# Substitutions in a minibinder against a winged helix-turn-helix regulator

The target is a bacterial winged helix-turn-helix transcriptional regulator.

Target sequence: MSCHDPEKLKQVLIWIGVANQLTTARFNQLMTESSLPLPQFTMLNHFSRDPRQARTITQLASAFQANQPAITKTVQHLIKKGYLDVQVSQEDKRVKYHSITALGLEAHQKAISCILPDAQLIFSEWSPEEIDAIHHSLFRLKNWLDDHRDTVVGNNNEA

Starting binder: SEEAKAIRQELKKHIKAAYRMLREAIDNGEEEFYVQMLARKLAFLAAGYIMMGGTPEEVVEILNQ

The predicted pose of the binder on its target:
Amino acid sequence: MSCHDPEKLKQVLIWIGVANQLTTARFNQLMTESSLPLPQFTMLNHFSRDPRQARTITQLASAFQANQPAITKTVQHLIKKGYLDVQVSQEDKRVKYHSITALGLEAHQKAISCILPDAQLIFSEWSPEEIDAIHHSLFRLKNWLDDHRDTVVGNNNEA
Amino acid sequence: SEEAKAIRQELKKHIKAAYRMLREAIDNGEEEFYVQMLARKLAFLAAGYIMMGGTPEEVVEILNQ
């Protein structure tokens, strides 16, 4: 296993955190004129990746790394707005599945239409090769982290 | 090192901004899920500051500004 420069690894992690903070602040400004606040946009964005996949509160809590009461409160707000619906499981009536509605997809698409022009501006001086490289690298990192959520150095070195 | 010090100075700005955003979200009664997310962003930035040679006491000082 190769050993990368520790200073460079530290900076990669730091700049991920900084970029995340800066884009969050930027999106919050973009959403101030929207009827879809950033927290609700964030949840609808998750559903929009696969609109036909229904989710439970437990699955959403895991995806967002938040406790179930907090997730339930936001889901209830979105159901009240008509952006999510809920179906009771036929196998276990205590299990509720949530899915995005057509109205929720429309609200999400409207928010995206505010974000995309700004994203074009952010990357306006990037070459296509630079976009391809960052896209590929972030996708690899995301997949590795998702696949290894419960493993740490010293417990299970599954490569 | 001089690089680490420069990065810590940069991180101070982002830690302050993240904390302000968190405080505003709490004060405005924003969604709990969102408040928790903002708190984790702040913690990640603070961890970066410490990783680059800062101290927890310095982070507290930054938050008090």
């Amino acid at each position: 296993m190769s050993c990368h420069d520790p200073e460079k690894l530290k900076q990669v992690l730091i700049w991920i955190g900084v970029a995340n903070q800066l884009t969050t602040a930027r999106f919050n400004q973009l959403m101030t004129e929207s009827s879809l606040p950033l927290p609700q946009f964030t949840m609808l964005n998750h559903f929009s990746r696969d609109p036909r996949q229904a989710r439970t509160i437990t699955q959403l809590a895991s995806a967002f790394q938040a406790n179930q009461p907090a997730i339930t409160k936001t889901v209830q707000h979105l159901i009240k707005k008509g952006y999510l619906d809920v179906q009771v499981s036929q196998e276990d009536k205590r299990v509720k599945y949530h899915s995005i509605t057509a109205l929720g997809l429309e609200a999400h698409q409207k928010a995206i239409s505010c974000i995309l022009p700004d994203a074009q501006l952010i990357f306006s001086e990037w070459s296509p090769e630079e976009i391809d490289a960052i896209h590929h690298s972030l996708f690899r990192l995301k997949n590795w982290l998702d696949d290894h959520r419960d493993t740490v150095v010293g417990n299970n070195n599954e490569a | 090192s001089e690089e680490a010090k420069a990065i810590r100075q940069e991180l101070k700005k982002h830690i302050k901004a993240a904390y302000r955003m968190l405080r505003e979200a709490i004060d405005n009664g924003e969604e709990e899920f969102y408040v928790q997310m903002l708190a984790r962003k702040l913690a990640f930035l603070a961890a970066g500051y410490i990783m680059m040679g800062g101290t927890p006491e310095e982070v507290v000082e930054i938050l008090n500004q």

All structures and binding effects here are computed predictions that only experiments could confirm.

## Round 1

Problem: Binder Y34, in helix 2, rests against target L38 and P39. Does the binder bind better with Y34F?

Solution: No, it is predicted to bind far worse, so the starting design remains the incumbent, or best so far. No reliable pose emerges. Only a hydroxyl is removed, and the earlier contacts do not explain the loss.

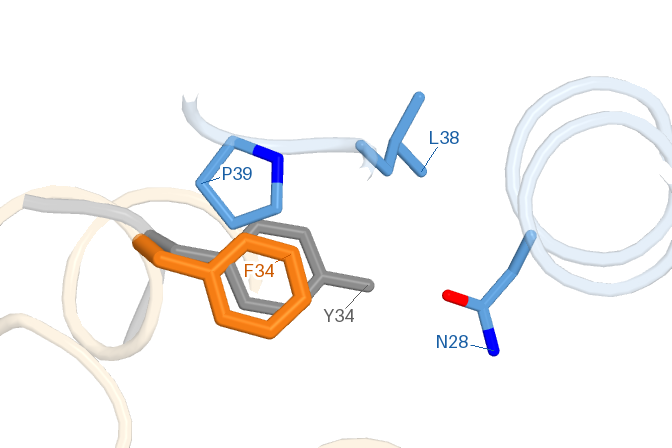
Y34F overlaid on the earlier pose near target N28, L38 and P39, with the old side chain gray, the new one orange and target residues blue. In every panel, a dashed line is a polar contact in that particular model; the discussion ignores those that don't recur across predictions.

## Round 2

Problem: Binder F33, in helix 2, nestles among target P39, T42, F64, A70 and I71. Rate F33D as positive, negative or null for affinity.

Solution: Strongly negative, by prediction. The binder finds no convincing placement, probably because burying a carboxylate in this largely nonpolar pocket is costly.

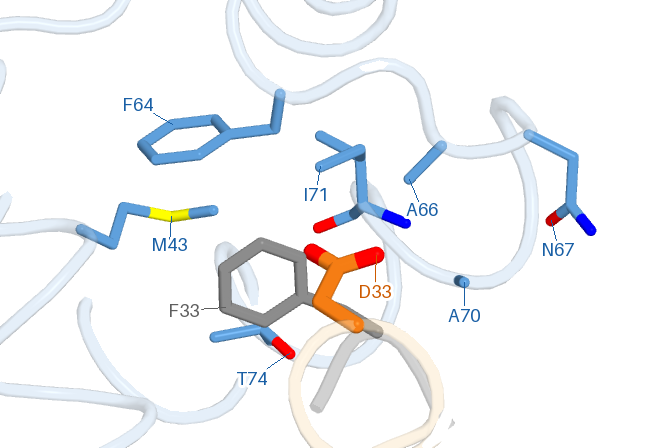
F33D overlaid on the earlier pose near target F64, A70 and I71.

## Round 3

Problem: Binder A4 in helix 1 has no steady contact, F33 fills its pocket, and K41 in helix 2 hydrogen-bonds to target N20 and T24. Rate A4N + F33L + K41N as a modification to binding.

Solution: Beneficial, by prediction, and this becomes the incumbent. N4 grazes target E7, L33 meets target P39, A70, I71 and T74, and N41 keeps both hydrogen bonds. Binder M37 gains target L38. Leucine plausibly suits the pocket while asparagine bonds without a charge, but no substitution can be credited alone.

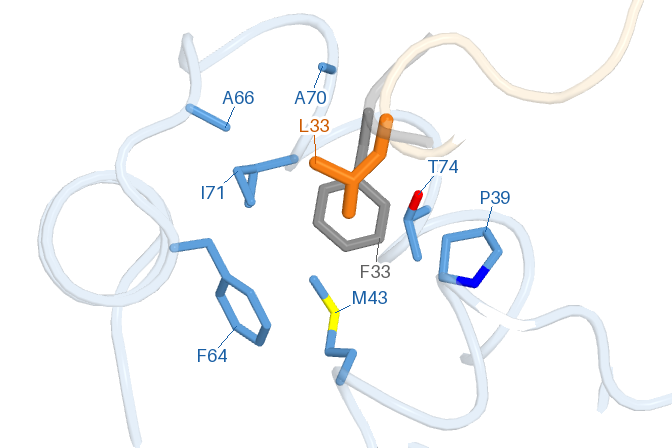
F33L among target P39, A70, I71 and T74.

## Round 4

Problem: In binder helix 1, L11 touches target I14, and M21 touches target T24 and A25. Binder L33 occupies the pocket. What is the likely effect of L11K + M21W + L33M?

Solution: A large predicted loss in binding. No dependable pose remains. Charge beside target I14 or tryptophan's bulk could be responsible.

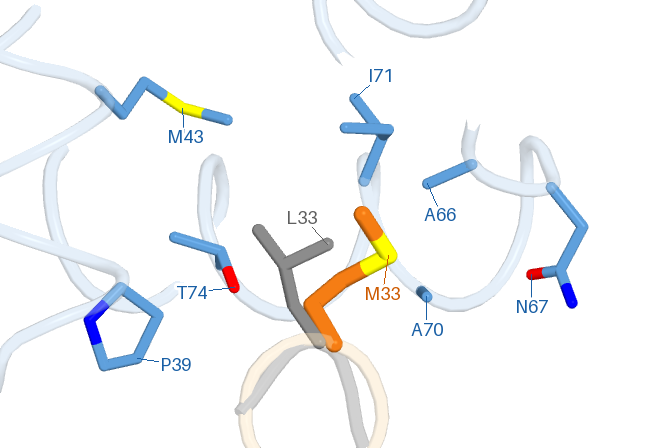
L33M overlaid on the earlier pose near target P39, I71 and T74.

## Round 5

Problem: Binder loop residue E31 hydrogen-bonds to target Q40 and T74. In helix 2, V35 has no steady partner, while M52 touches target K10 and I14. Explain what E31D + V35I + M52N does to binding.

Solution: It greatly impairs predicted binding. D31 keeps the bond to target T74 but loses Q40 and contact with H77. I35 stays unengaged, and N52 skims target E7 and I14. Aspartate may be too short, though its effect is not isolated.

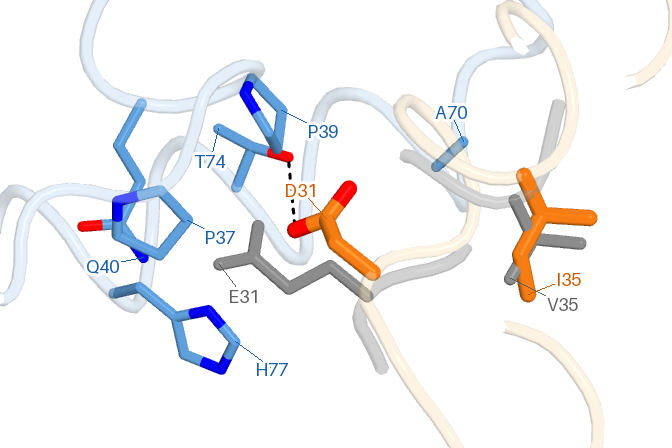
E31D + V35I with target P39, Q40, T74 and H77.

## Round 6

Problem: Binder N4 grazes target E7, and E32, starting helix 2, touches target A70. Does the binder bind better with N4R + E32D?

Solution: No, predicted binding is about the same, and the incumbent stays. R4 and D32 form salt bridges with target E7 and K73, respectively. Repulsion between R4 and target K10 may offset them.

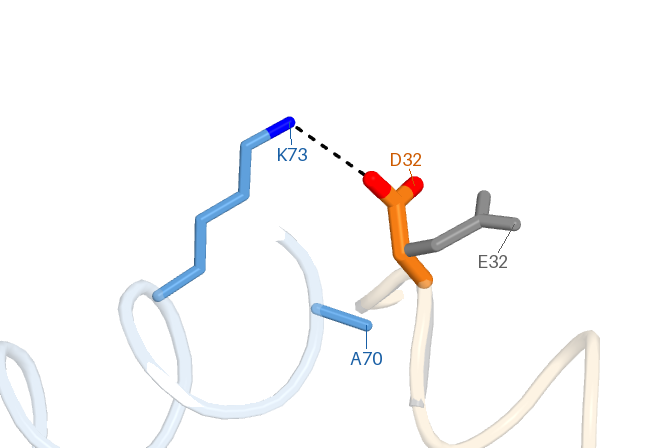
E32D beside target A70 and K73.

## Round 7

Problem: In binder helix 2, Q36 brushes target A66, N67 and A70, while L45 covers target G17, V18 and Q21. Rate Q36R + L45A as positive, negative or null for affinity.

Solution: Strongly negative, as modelled. R36 only skims target N67 and A70, A45 scarcely reaches target Q21, and binder R40 loses its bond to the target Q65 backbone. Lost leucine packing is a plausible contributor.

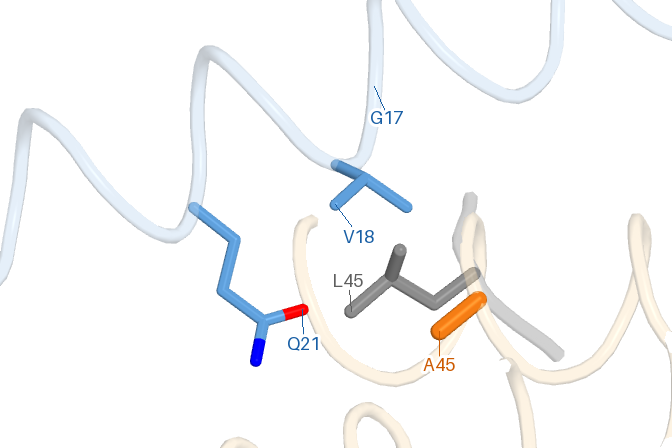
L45A facing target G17, V18 and Q21.

## Round 8

Problem: Binder E10, in helix 1, lies against target W15. Rate E10F as a modification to binding.

Solution: Neutral, by prediction, so it is not kept. F10 touches target W15 and V18, but binder I7 loses target W15, perhaps trading one contact for another.

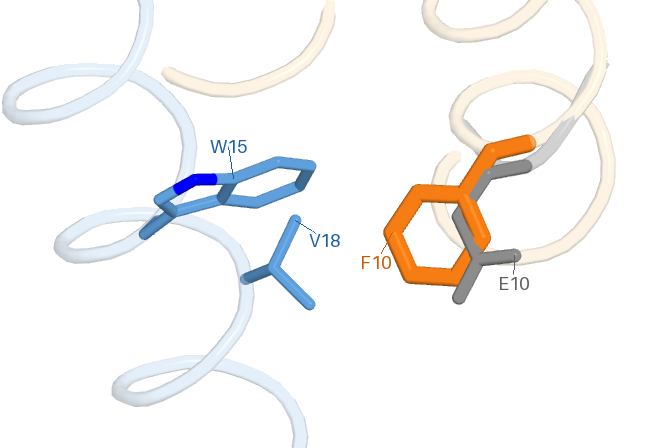
E10F beside target W15 and V18.

## Round 9

Problem: Binder M52 leans on target K10 and I14. What is the likely effect of M52A?

Solution: A predicted gain in binding, giving a new incumbent. A52 just grazes target I14. Binder M51 shifts from target K10 to L13, which binder F44 releases. A smaller side chain may let the helix settle more comfortably.

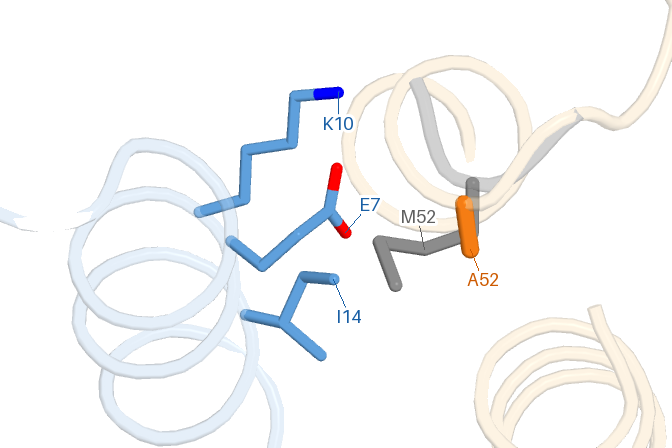
M52A near target E7, K10 and I14.

## Round 10

Problem: Binder A17, in helix 1, lightly touches target Q21. Explain what A17V does to binding.

Solution: It leaves predicted binding essentially unchanged and is not kept. V17 makes the same glancing contact, suggesting that the added bulk goes unused.

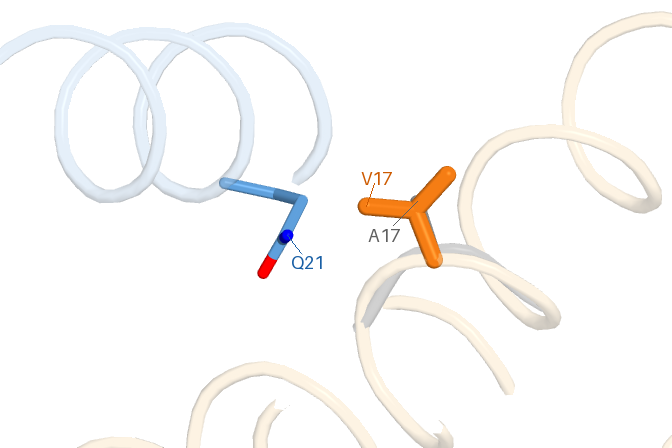
A17V beside target Q21.

## Round 11

Problem: Binder Q36 brushes target A66, N67 and A70, N41 bonds to target N20 and T24, and L45 covers target V18 and Q21. Does the binder bind better with Q36Y + N41Q + L45R?

Solution: No, far worse in the prediction. No credible pose emerges. All the replacements are larger, and arginine brings charge toward target V18, so crowding or buried charge may contribute.

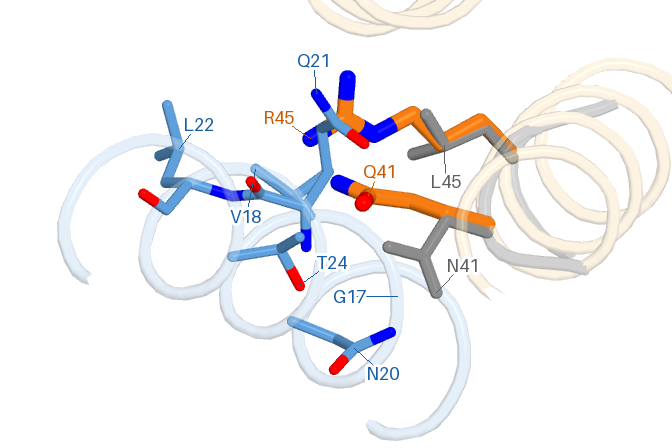
N41Q + L45R overlaid on the earlier pose near target V18, N20, Q21 and T24.

## Round 12

Problem: Binder K12, in helix 1, has no steady contact. Y34 now hydrogen-bonds to target N28 besides touching L38 and P39. Rate K12E + Y34F as positive, negative or null for affinity.

Solution: Positive, as computed, and both join the incumbent. E12 stays off the target, F34 lies against target N28, L38 and P39, and binder Q36 gains a hydrogen bond to target N67. Since Y34F fares badly in round 1, its effect apparently depends on K12E or the intervening substitutions.

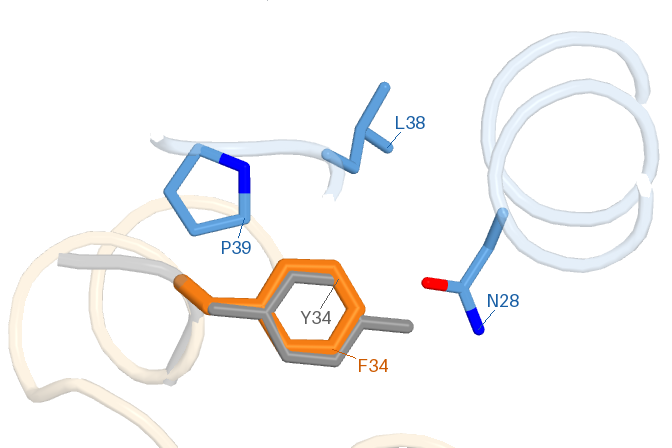
Y34F beside target N28, L38 and P39.

## Round 13

Problem: Binder A18, in helix 1, sits against target Q21. Rate A18V as a modification to binding.

Solution: Harmful, by prediction. V18 still touches target Q21, and binder N41 gains a bond to it. The contacts do not explain the loss, though branched valine favors helices less than alanine does.

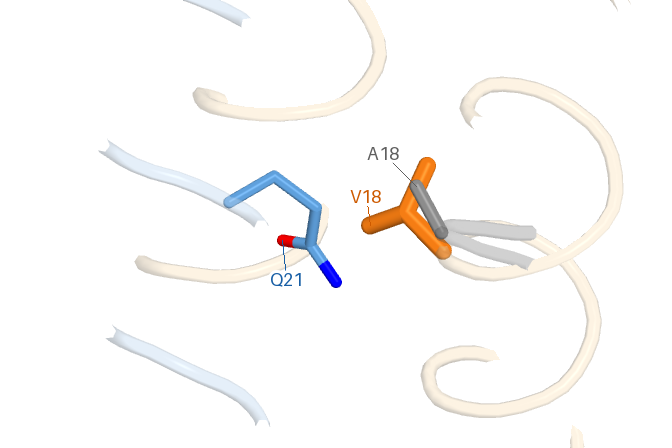
A18V beside target Q21.

## Round 14

Problem: Binder Q36 bonds to target N67, N41 bonds to target N20 and T24, and A52 grazes target I14. What is the likely effect of Q36L + N41L + A52E?

Solution: A loss in binding is expected. L36 touches target A66, and L41 touches target N20, Q21 and T24, without the hydrogen bonds. E52 forms a salt bridge with target K10 but approaches the like-charged E7. New packing probably fails to repay the lost bonds.

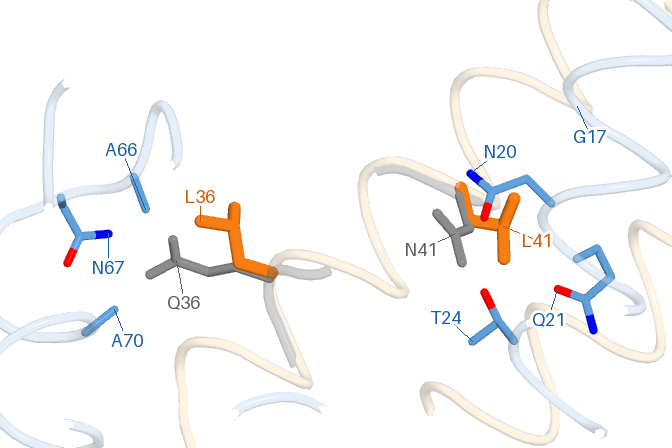
Q36L + N41L with target N20, T24, A66 and N67.

## Round 15

Problem: Binder A18 touches target Q21, while F44 and M51 in helix 2 touch target G17 and L13, respectively. Explain what A18S + F44I + M51W does to binding.

Solution: It impairs modelled binding. S18 hydrogen-bonds to target Q21 and W51 meets target K10 and L13, but I44 hardly reaches target G17. Covering glycine may take a large side chain, though the substitutions are not separated.

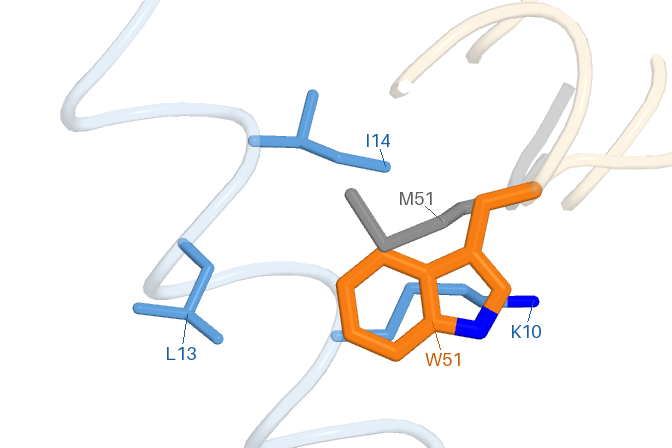
M51W near target K10, L13 and I14.

## Round 16

Problem: Binder L45 covers target V18 and Q21. Does the binder bind better with L45S?

Solution: No, predicted binding is far worse. S45 hydrogen-bonds to target Q21 but abandons V18, and binder A18 loses its contact. A polar bond apparently cannot replace nonpolar packing here.

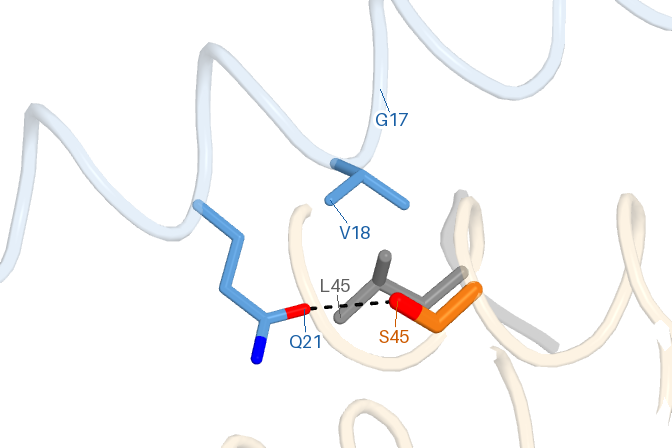
L45S facing target G17, V18 and Q21.

## Round 17

Problem: Binder L11 touches target I14, E31 bonds to target Q40 and T74, and N41 bonds to target N20 and T24. Rate L11M + E31D + N41F as positive, negative or null for affinity.

Solution: Strongly negative, by prediction. The binder cannot be placed reliably. Shortening E31 and removing the N41 amide may disrupt both polar anchors.

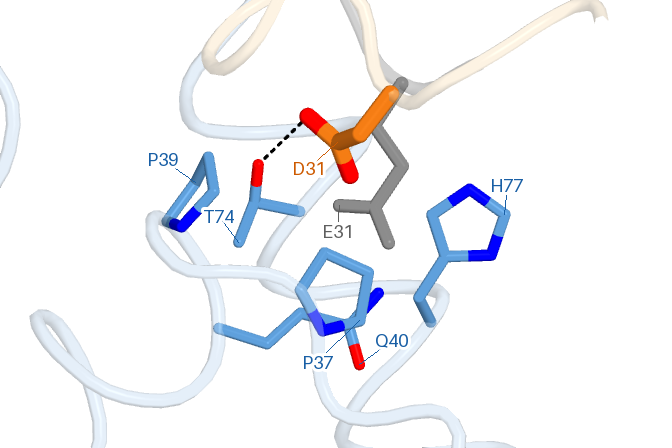
E31D near target Q40, T74 and H77.

## Round 18

Problem: Binder Q36 bonds to target N67, and L45 covers target V18 and Q21. Rate Q36R + L45I as a modification to binding.

Solution: Harmful, as computed. R36 touches target N67 without bonding, and I45 keeps target Q21 but loses V18. Either loss could matter.

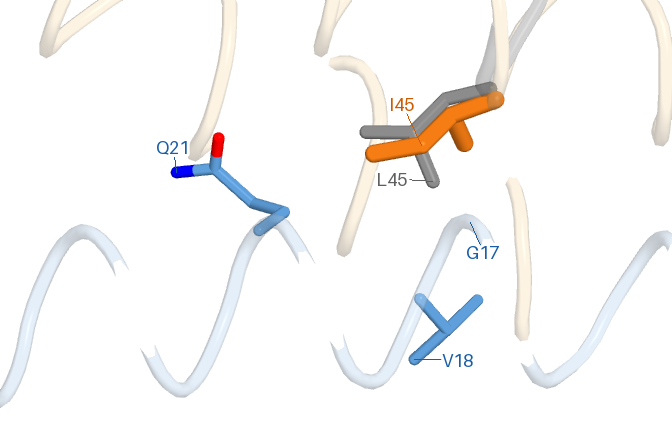
L45I facing target G17, V18 and Q21.

## Round 19

Problem: Binder I7, in helix 1, tucks against target Q11, I14 and W15. What is the likely effect of I7R?

Solution: A predicted loss in binding. R7 only skims target Q11 and I14, and binder E3 loses its hydrogen bond to target Q11. A flexible, charged side chain probably fits this mostly nonpolar patch poorly.

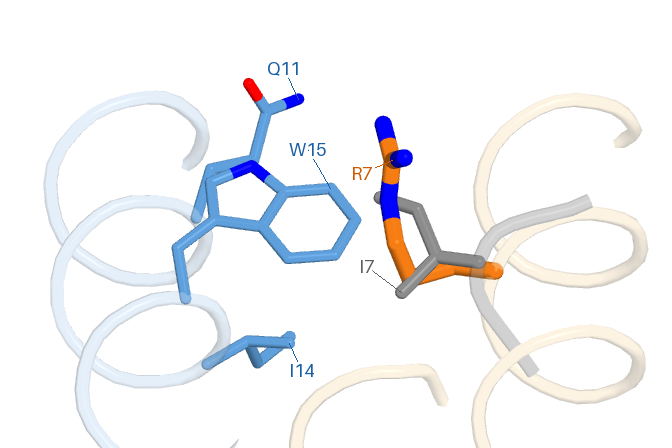
I7R near target Q11, I14 and W15.

## What this target wants from a binder

The best design is the incumbent from round 12, carrying A4N + K12E + F33L + Y34F + K41N + M52A. It is predicted to bind far better than the start, with a confidently modelled interface.

Final binder: SEENKAIRQELEKHIKAAYRMLREAIDNGEEELFVQMLARNLAFLAAGYIMAGGTPEEVVEILNQ

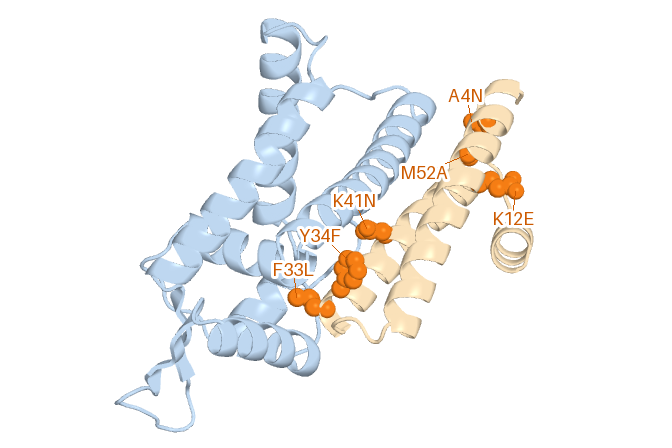
The final complex, with the target pale blue, the binder pale orange and side chains that differ from the start as orange spheres.

The predictions favor nonpolar cover along the target helix bearing L13, I14, W15, G17 and V18, supplied by binder I7, L11, F44, L45 and M51. Every variant replacing L45 fares worse, while small alanine is favored at binder positions 18 and 52. Around target L38, P39 and I71, binder L33 and F34 form another hydrophobic patch, although F34 is favored only in combination.

Polar anchors complete the predicted interface: binder E31 to target Q40 and T74, Q36 to target N67, R40 to the target Q65 backbone, and N41 to target N20 and T24. The predictions favor preserving their reach and hydrogen bonding, and disfavor charge in the nonpolar patches. Extra salt bridges or bulk at the edges bring no clear predicted gain.